# Mutating a minibinder against a Leviviricetes coat protein

The target is the coat protein from Leviviricetes.

Target sequence: MSLADPQTVTISGTTTPLPRTSVDQDESEYTSGDGLIKLLVSHAYGKRQRRLVRIDHAKMAADVFKPTENVKVGMSVYTVFDLPPAGYTAAEALAVWSGFNTQLTATSNAVVTKILGGES

Starting binder: SAYRALREEVNRLYEEYLEGFFRRLLEGDEEEVEEALRDHAEMHAQLQRAKSLEEQLEIMKEFVARQ

Co-folded model of the target and the binder:
């Protein structure tokens, strides 16, 4: 069973469809029509169970050293669920993530905003 | 232009580095994951301090080679 196709993401009030562009046994990729936004989902099963959810975002911008050049720049935001081989149910792992997410987004994303400003 | 071609090569190396970085996060043992995270922070700090595209190229070659 797989995630819905397409996925969507809303950034700065713009909702972008991300059709599925690749699928493998343990990973899938969803990419916007212009190729600038990707959602990647990967699983690894070794000594630990690890699950990655990742957004890649790209845009064109003035080059930092030569501002007359318009160049592609990008960033990523991701979460890794790093689980032992046994001992956490899906519900228990979700609860830990939910608590983490609530802490990060509380008070109009205050913690995230401070981290992006360089605070620790 | 020659400048743009060089920027594209730096970008290509950065993407190659990222593929390796996420592979280490998913597949590495605890020590390798910790090392990958330290390398990632160091690489970005060096890129931020770089004063030219040529310096960024050398930084990316170094960090791709570490993998």
């Amino acid at each position: 069973m797989s995630l819905a196709d397409p996925q969507t993401v809303t950034i700065s009030g713009t909702t972008t469809p991300l059709p599925r562009t690749s699928v493998d046994q343990d990973e899938s990729e969803y990419t916007s029509g212009d190729g600038l936004i990707k959602l990647l989902v990967s699983h690894a099963y070794g000594k630990r169970q690890r699950r990655l959810v990742r957004i890649d975002h790209a845009k064109m911008a003035a080059d930092v050293f030569k501002p007359t050049e318009n160049v592609k720049v990008g960033m990523s935001v991701y979460t890794v669920f790093d689980l032992p081989p046994a001992g956490y149910t899906a519900a228990e792992a979700l609860a830990v993530w939910s608590g983490f997410n609530t802490q990060l987004t509380a008070t109009s994303n205050a913690v995230v905003t401070k981290i992006l400003g360089g605070e620790s | 232009s020659a400048y743009r071609a060089l920027r594209e090569e730096v970008n290509r190396l950065y993407e190659e580095y990222l593929e390796g970085f996420f592979r280490r996060l998913l597949e590495g043992d605890e020590e390798e994951v910790e090392e990958a995270l330290r390398d990632h922070a160091e690489m970005h700090a060096q890129l931020q301090r770089a004063k030219s595209l040529e310096e960024q190229l050398e930084i990316m070659k170094e960090f791709v080679a570490r993998q």

All structures and binding effects here come from computation, and none is an experimental measurement.

## Helix 1 and the flanking loops

The first candidate is R4→E + K51→D. On binder helix 1, R4 forms a salt bridge with target E69, while the binder's loop residue K51 grazes target F65. With these mutations introduced, predicted affinity falls. E4 finds no lasting partner and D51 still only grazes the target. Binder Y3 also loses its packing on target E69, and binder N11 its hydrogen bond to the target K72 backbone. Placing an acid near an acid is a plausible cause, though the two mutations cannot be separated. The starting design remains the incumbent, the one to beat.

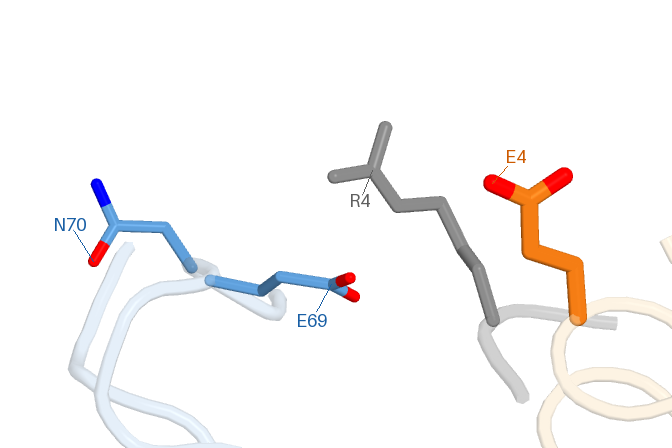
R4→E near target E69 and N70, with the old side chain gray, the new one orange and target residues blue. In every panel, a dashed line is a polar contact in that particular model; the text counts only contacts that most of the models share.

Next is L25→Y, at the far end of helix 1, where the leucine rests against target Y78 and its backbone hydrogen-bonds to target R50. This variant is expected to bind on par with the incumbent. The tyrosine keeps the backbone bond but lies against target V80, and binder S1 gains a hydrogen bond to target E69. It looks like an even trade of hydrophobic contacts, and the incumbent stays.

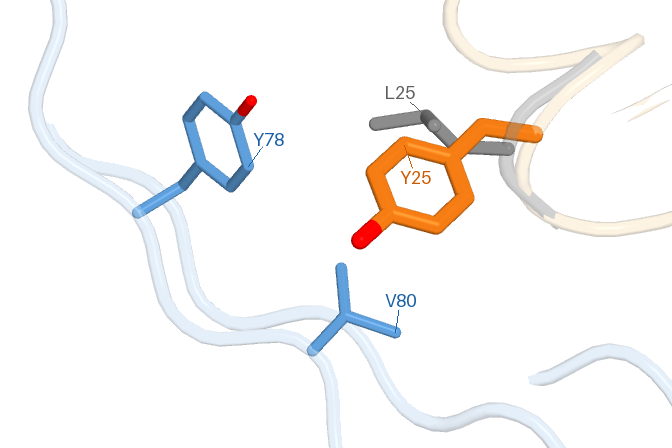
L25→Y beside target Y78 and V80.

In S1→Y + Q56→L, the original N-terminal serine brushes target E69, and the helix 3 glutamine lies against target F65. The modelled result for binding is a loss relative to the incumbent. L56 keeps that packing, but Y1 has no settled contact and binder Y3 comes off target E69. Extra hydrophobic bulk apparently buys no new interface here.

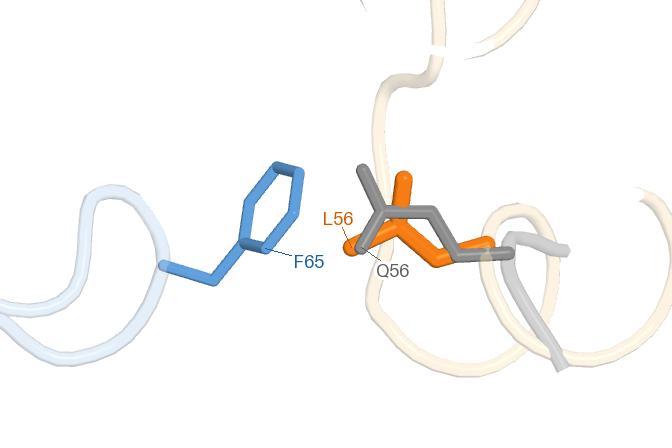
Q56→L beside target F65.

N11→G + F21→H changes two helix 1 residues: N11 hydrogen-bonds to the target K72 backbone, and F21 skims target Y78. This binder is predicted to be a weaker hit than the incumbent. Glycine cannot make the side-chain bond, and H21 remains marginal. Target E69 gains a salt bridge with binder R7 but loses the packing of binder Y3. The missing bond and glycine's poor helix propensity could both contribute.

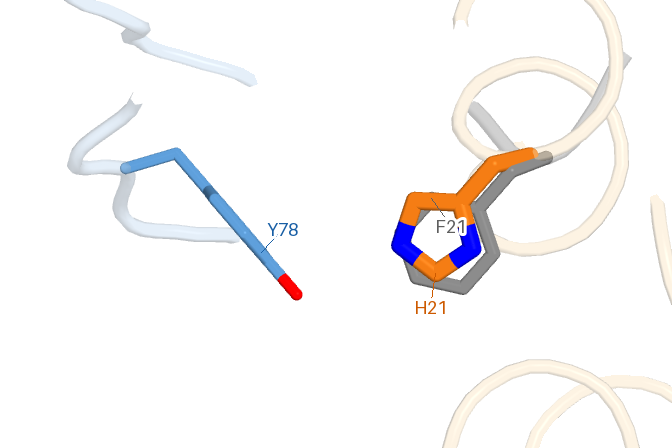
F21→H beside target Y78.

Now take L25→I + G28→Y + S52→K. Binder L25 and G28 both hydrogen-bond to target R50 through their backbones, L25 also rests on target Y78, and loop residue S52 grazes target F65. With all three introduced, computed affinity drops. The new residues reproduce the old contacts, while binder Y3 again leaves target E69. The local contacts do not explain the loss, although replacing a loop glycine might strain the backbone.

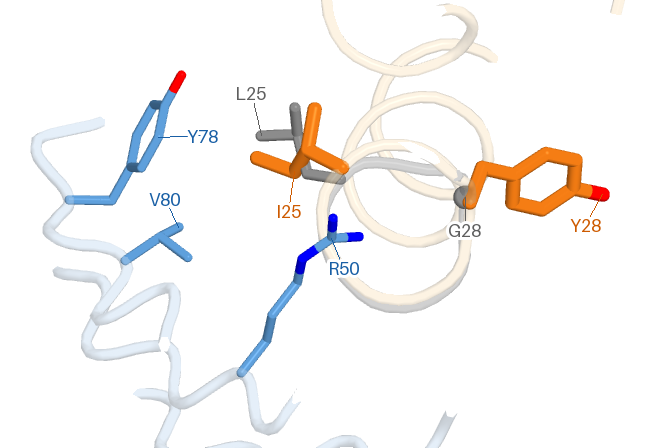
L25→I + G28→Y with target R50, Y78 and V80.

## Around the target's D63 to E69 loop

R7→K alters a helix 1 arginine that forms a salt bridge with target D63 and leans on target V71. The variant is predicted to bind more strongly than the incumbent. Lysine keeps the valine contact but gives up the salt bridge, and binder S1 gains a hydrogen bond to target E69. Perhaps the slimmer side chain lets the N-terminus settle better, but that same bond appeared with L25→Y without a gain, so the explanation is incomplete. R7→K is carried forward.

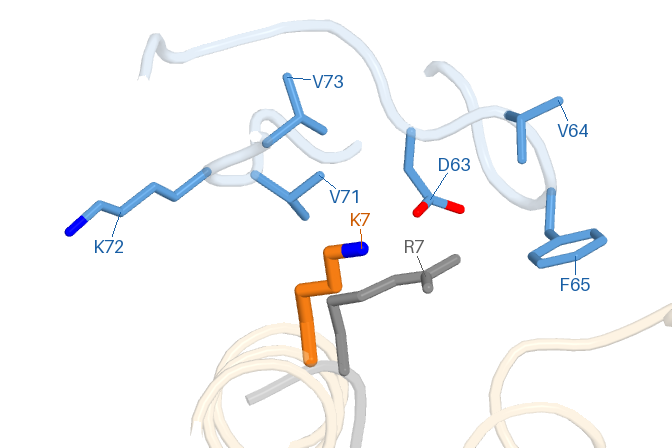
R7→K with target D63, F65, V71 and their neighbors.

K51→F puts an aromatic ring at a binder loop position that only skims target F65. For binding, the computed result is a loss against the incumbent. The phenylalanine makes no closer contact than the lysine did, and the contacts offer no reason for the decline.

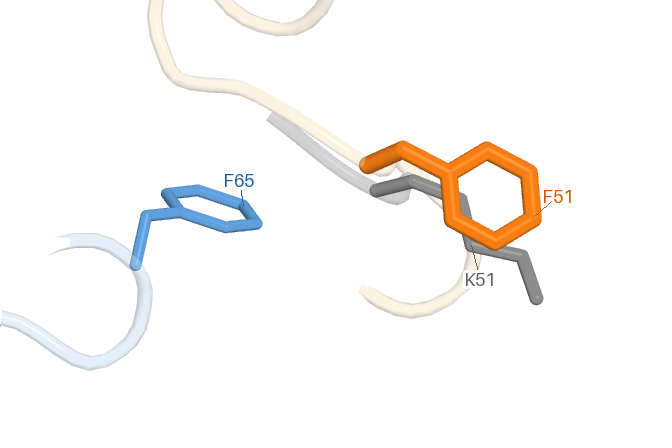
K51→F near target F65.

The next candidate is R4→H + K51→M + S52→K. In the incumbent, R4 hydrogen-bonds to the backbone of target N70, while K51 and S52 brush target F65. This binder comes out as a far weaker predicted hit. H4 holds no steady contact, and the loop positions stay peripheral. Binder S1 and Y3 both lose target E69, and binder N11 loses its bond to target K72. As in the first candidate, removing R4 may loosen this whole end of the helix, but both candidates also mutate K51.

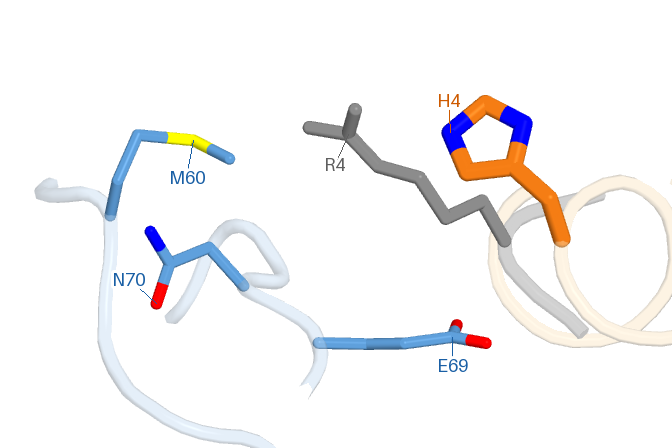
R4→H with target M60, E69 and N70.

## Helix 1 over the target's sheet

E19→V replaces a helix 1 glutamate that has no persistent contact with the target. With it introduced, predicted affinity holds steady. Valine does not engage the target either, which probably explains the indifference, and the incumbent is unchanged.

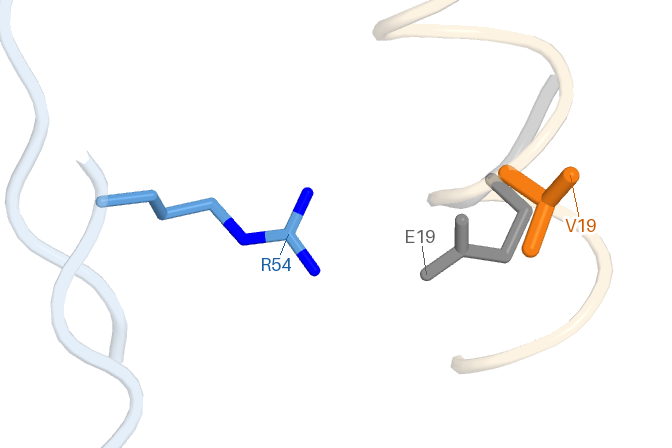
E19→V shown with target R54.

In L18→K + H40→N, the helix 1 leucine lightly touches target R54 and S76, and the helix 2 histidine has no stable target contact. The variant is expected to show stronger binding than the incumbent. K18 forms a salt bridge with target D56 and a hydrogen bond to target S76, while N40 stays off the interface. Lysine seems to suit this polar patch despite the nearby positive charge of target R54. Neither mutation is tested alone, and both are carried forward.

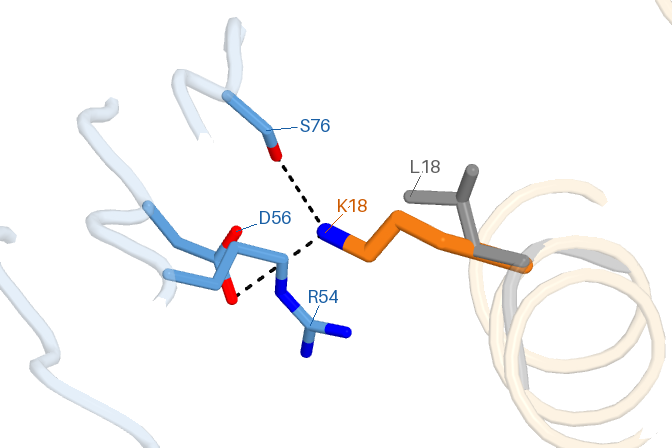
L18→K among target R54, D56 and S76.

## Both ends of the interface and helix 3

Then comes Y3→R + L26→M + G28→R. Binder Y3 hydrogen-bonds to target D63 and nestles against target D63, K66, E69 and V71. Binder L26 lies on target R50 and L52, and both L26 and G28 make backbone bonds to that arginine. The modelled result is a large loss of binding relative to the incumbent.

R3 forms a salt bridge with target D63 but packs only against target K66. M26 spreads across more of the sheet while losing its backbone bond, whereas R28 keeps its own. Binder L53 gains packing on target F65, but binder S1, R4 and N11 all lose their hydrogen bonds. One reading is that a charge pair cannot replace the fit of the tyrosine ring, though the other mutations may share the blame.

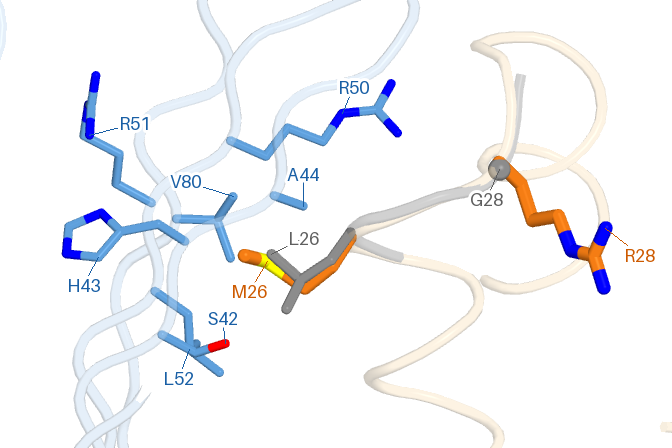
L26→M + G28→R with target A44, R50, L52, V80 and neighboring residues.

V33→L + S52→R + L53→H mutates the binder's fringe: V33 on helix 2 grazes target R50, while S52 and the helix 3 residue L53 graze target F65. The prediction is a weaker hit than the incumbent. L33 and R52 remain marginal, but H53 hydrogen-bonds to target D63 and sits against it and target F65. Binder K7 picks up polar contacts with target D63, E69 and N70. Meanwhile binder Y3 loses packing on target D63 and V71, and binder S1 loses its hydrogen bond. The new contacts may be displacing better ones.

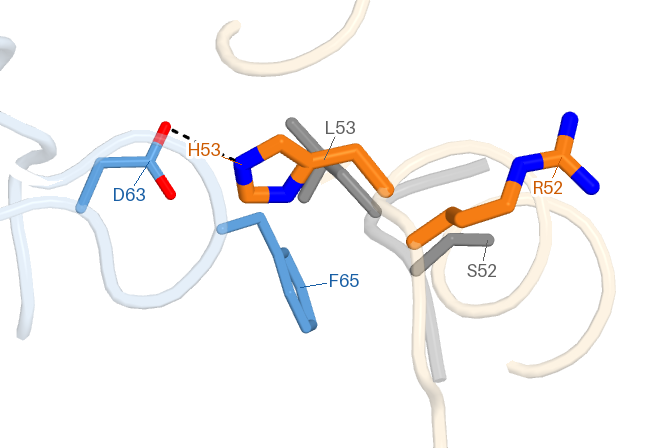
S52→R + L53→H near target D63 and F65.

In S1→Y + K7→M + Q56→L, the original serine hydrogen-bonds to target E69, the lysine leans on target V71 and the glutamine on target F65. With these introduced, predicted affinity falls sharply. M7 and L56 keep their packing and binder F21 settles onto target Y78, but Y1 has no steady partner. Binder Y3 leaves target V71, and binder N11 and K18 lose their hydrogen bonds to target K72 and S76. S1→Y + Q56→L was already unfavorable, so the methionine's share is uncertain.

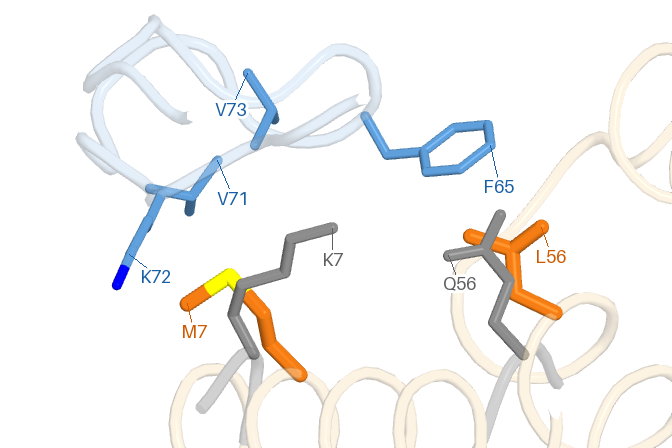
K7→M + Q56→L with target F65, V71, K72 and V73.

## The sheet around target Y78

F22→M changes the helix 1 ring that lies across target L52, R54 and Y78. This variant will presumably bind more weakly than the incumbent, according to the prediction. Methionine reaches the same residues, so the difference is probably one of fit: a flat, rigid ring may cover this surface better than a flexible chain.

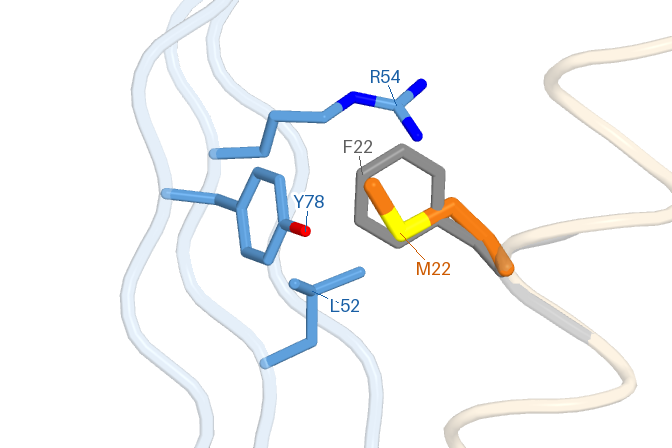
F22→M against target L52, R54 and Y78.

L25→Y + L37→F + H44→Q involves the leucine that rests on target Y78 and makes a backbone bond to target R50, plus two helix 2 residues without steady target contacts. The computed result is a gain in binding over the incumbent. Y25 keeps the backbone bond and shifts to target V80, F37 just reaches target Y78, and Q44 stays clear. Binder L26 trades packing on target R50 for V80, and binder D29 gains a salt bridge with target K47. L25→Y alone was neutral in the starting design, so the gain likely depends on the helix 2 mutations or the updated background. All three are carried forward.

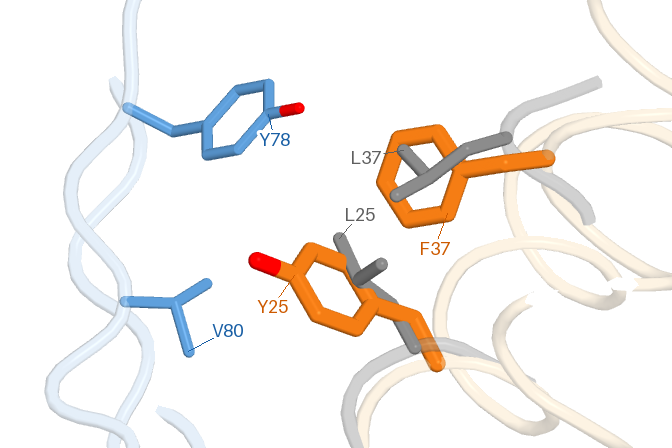
L25→Y + L37→F with target Y78 and V80.

F22→T puts a small polar side chain in place of the ring covering target L52, R54 and Y78. This binder is predicted to be a far weaker hit than the incumbent. Threonine hydrogen-bonds to target R54, and binder K18 now leans on that arginine, but the ring's packing is gone. Binder L26 slips back from target V80 to R50, and binder D29 loses its salt bridge. Together with the milder loss for methionine, this suggests that the site needs hydrophobic bulk, preferably aromatic.

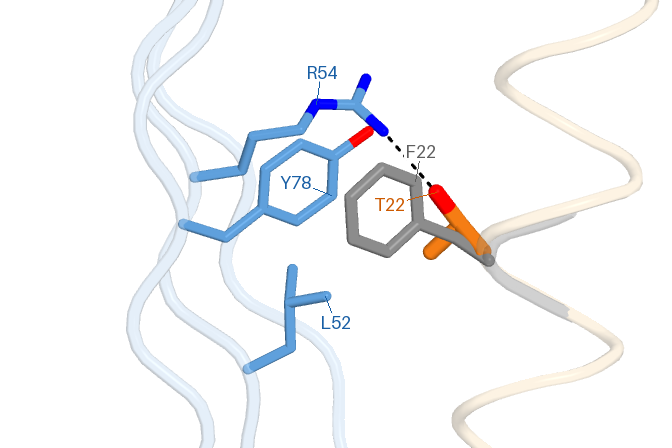
F22→T against target L52, R54 and Y78.

## The interface as a whole

The best design carries R7→K + L18→K + L25→Y + L37→F + H40→N + H44→Q. It is predicted to bind far better than the start, and its interface is modelled with confidence.

Final binder: SAYRALKEEVNRLYEEYKEGFFRRYLEGDEEEVEEAFRDNAEMQAQLQRAKSLEEQLEIMKEFVARQ

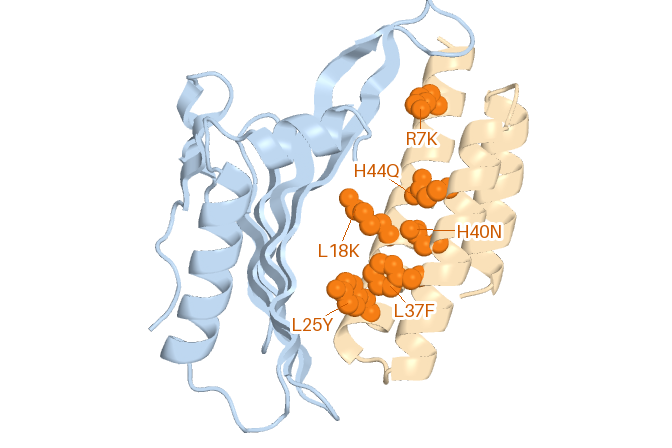
The final complex, with the target pale blue, the binder pale orange and side chains that differ from the start as orange spheres.

The predictions favor a binder whose helix 1 carries most of the interface. At its N-terminal end, they favor Y3 fitted against the target's D63 to E69 loop and lysine over arginine at position 7. Binder S1, R4 and N11 supply hydrogen bonds to target E69 and the backbones of target N70 and K72. The evidence for positions 1, 3, 4 and 11 comes only from combined mutations.

Over the sheet, the clearest preference is for phenylalanine at binder position 22, against target L52, R54 and Y78. The favored combinations also place K18 by target D56 and S76, Y25 and L26 on target V80, and D29 by target K47, while keeping the backbone bonds from binder positions 25, 26 and 28 to target R50.

The predictions argue against shrinking F22 or trading the N-terminal contacts for new ones, even salt bridges. They also give no support to remodelling binder positions 51, 52, 53 or 56 around target F65, since every candidate that does so is predicted to bind more weakly.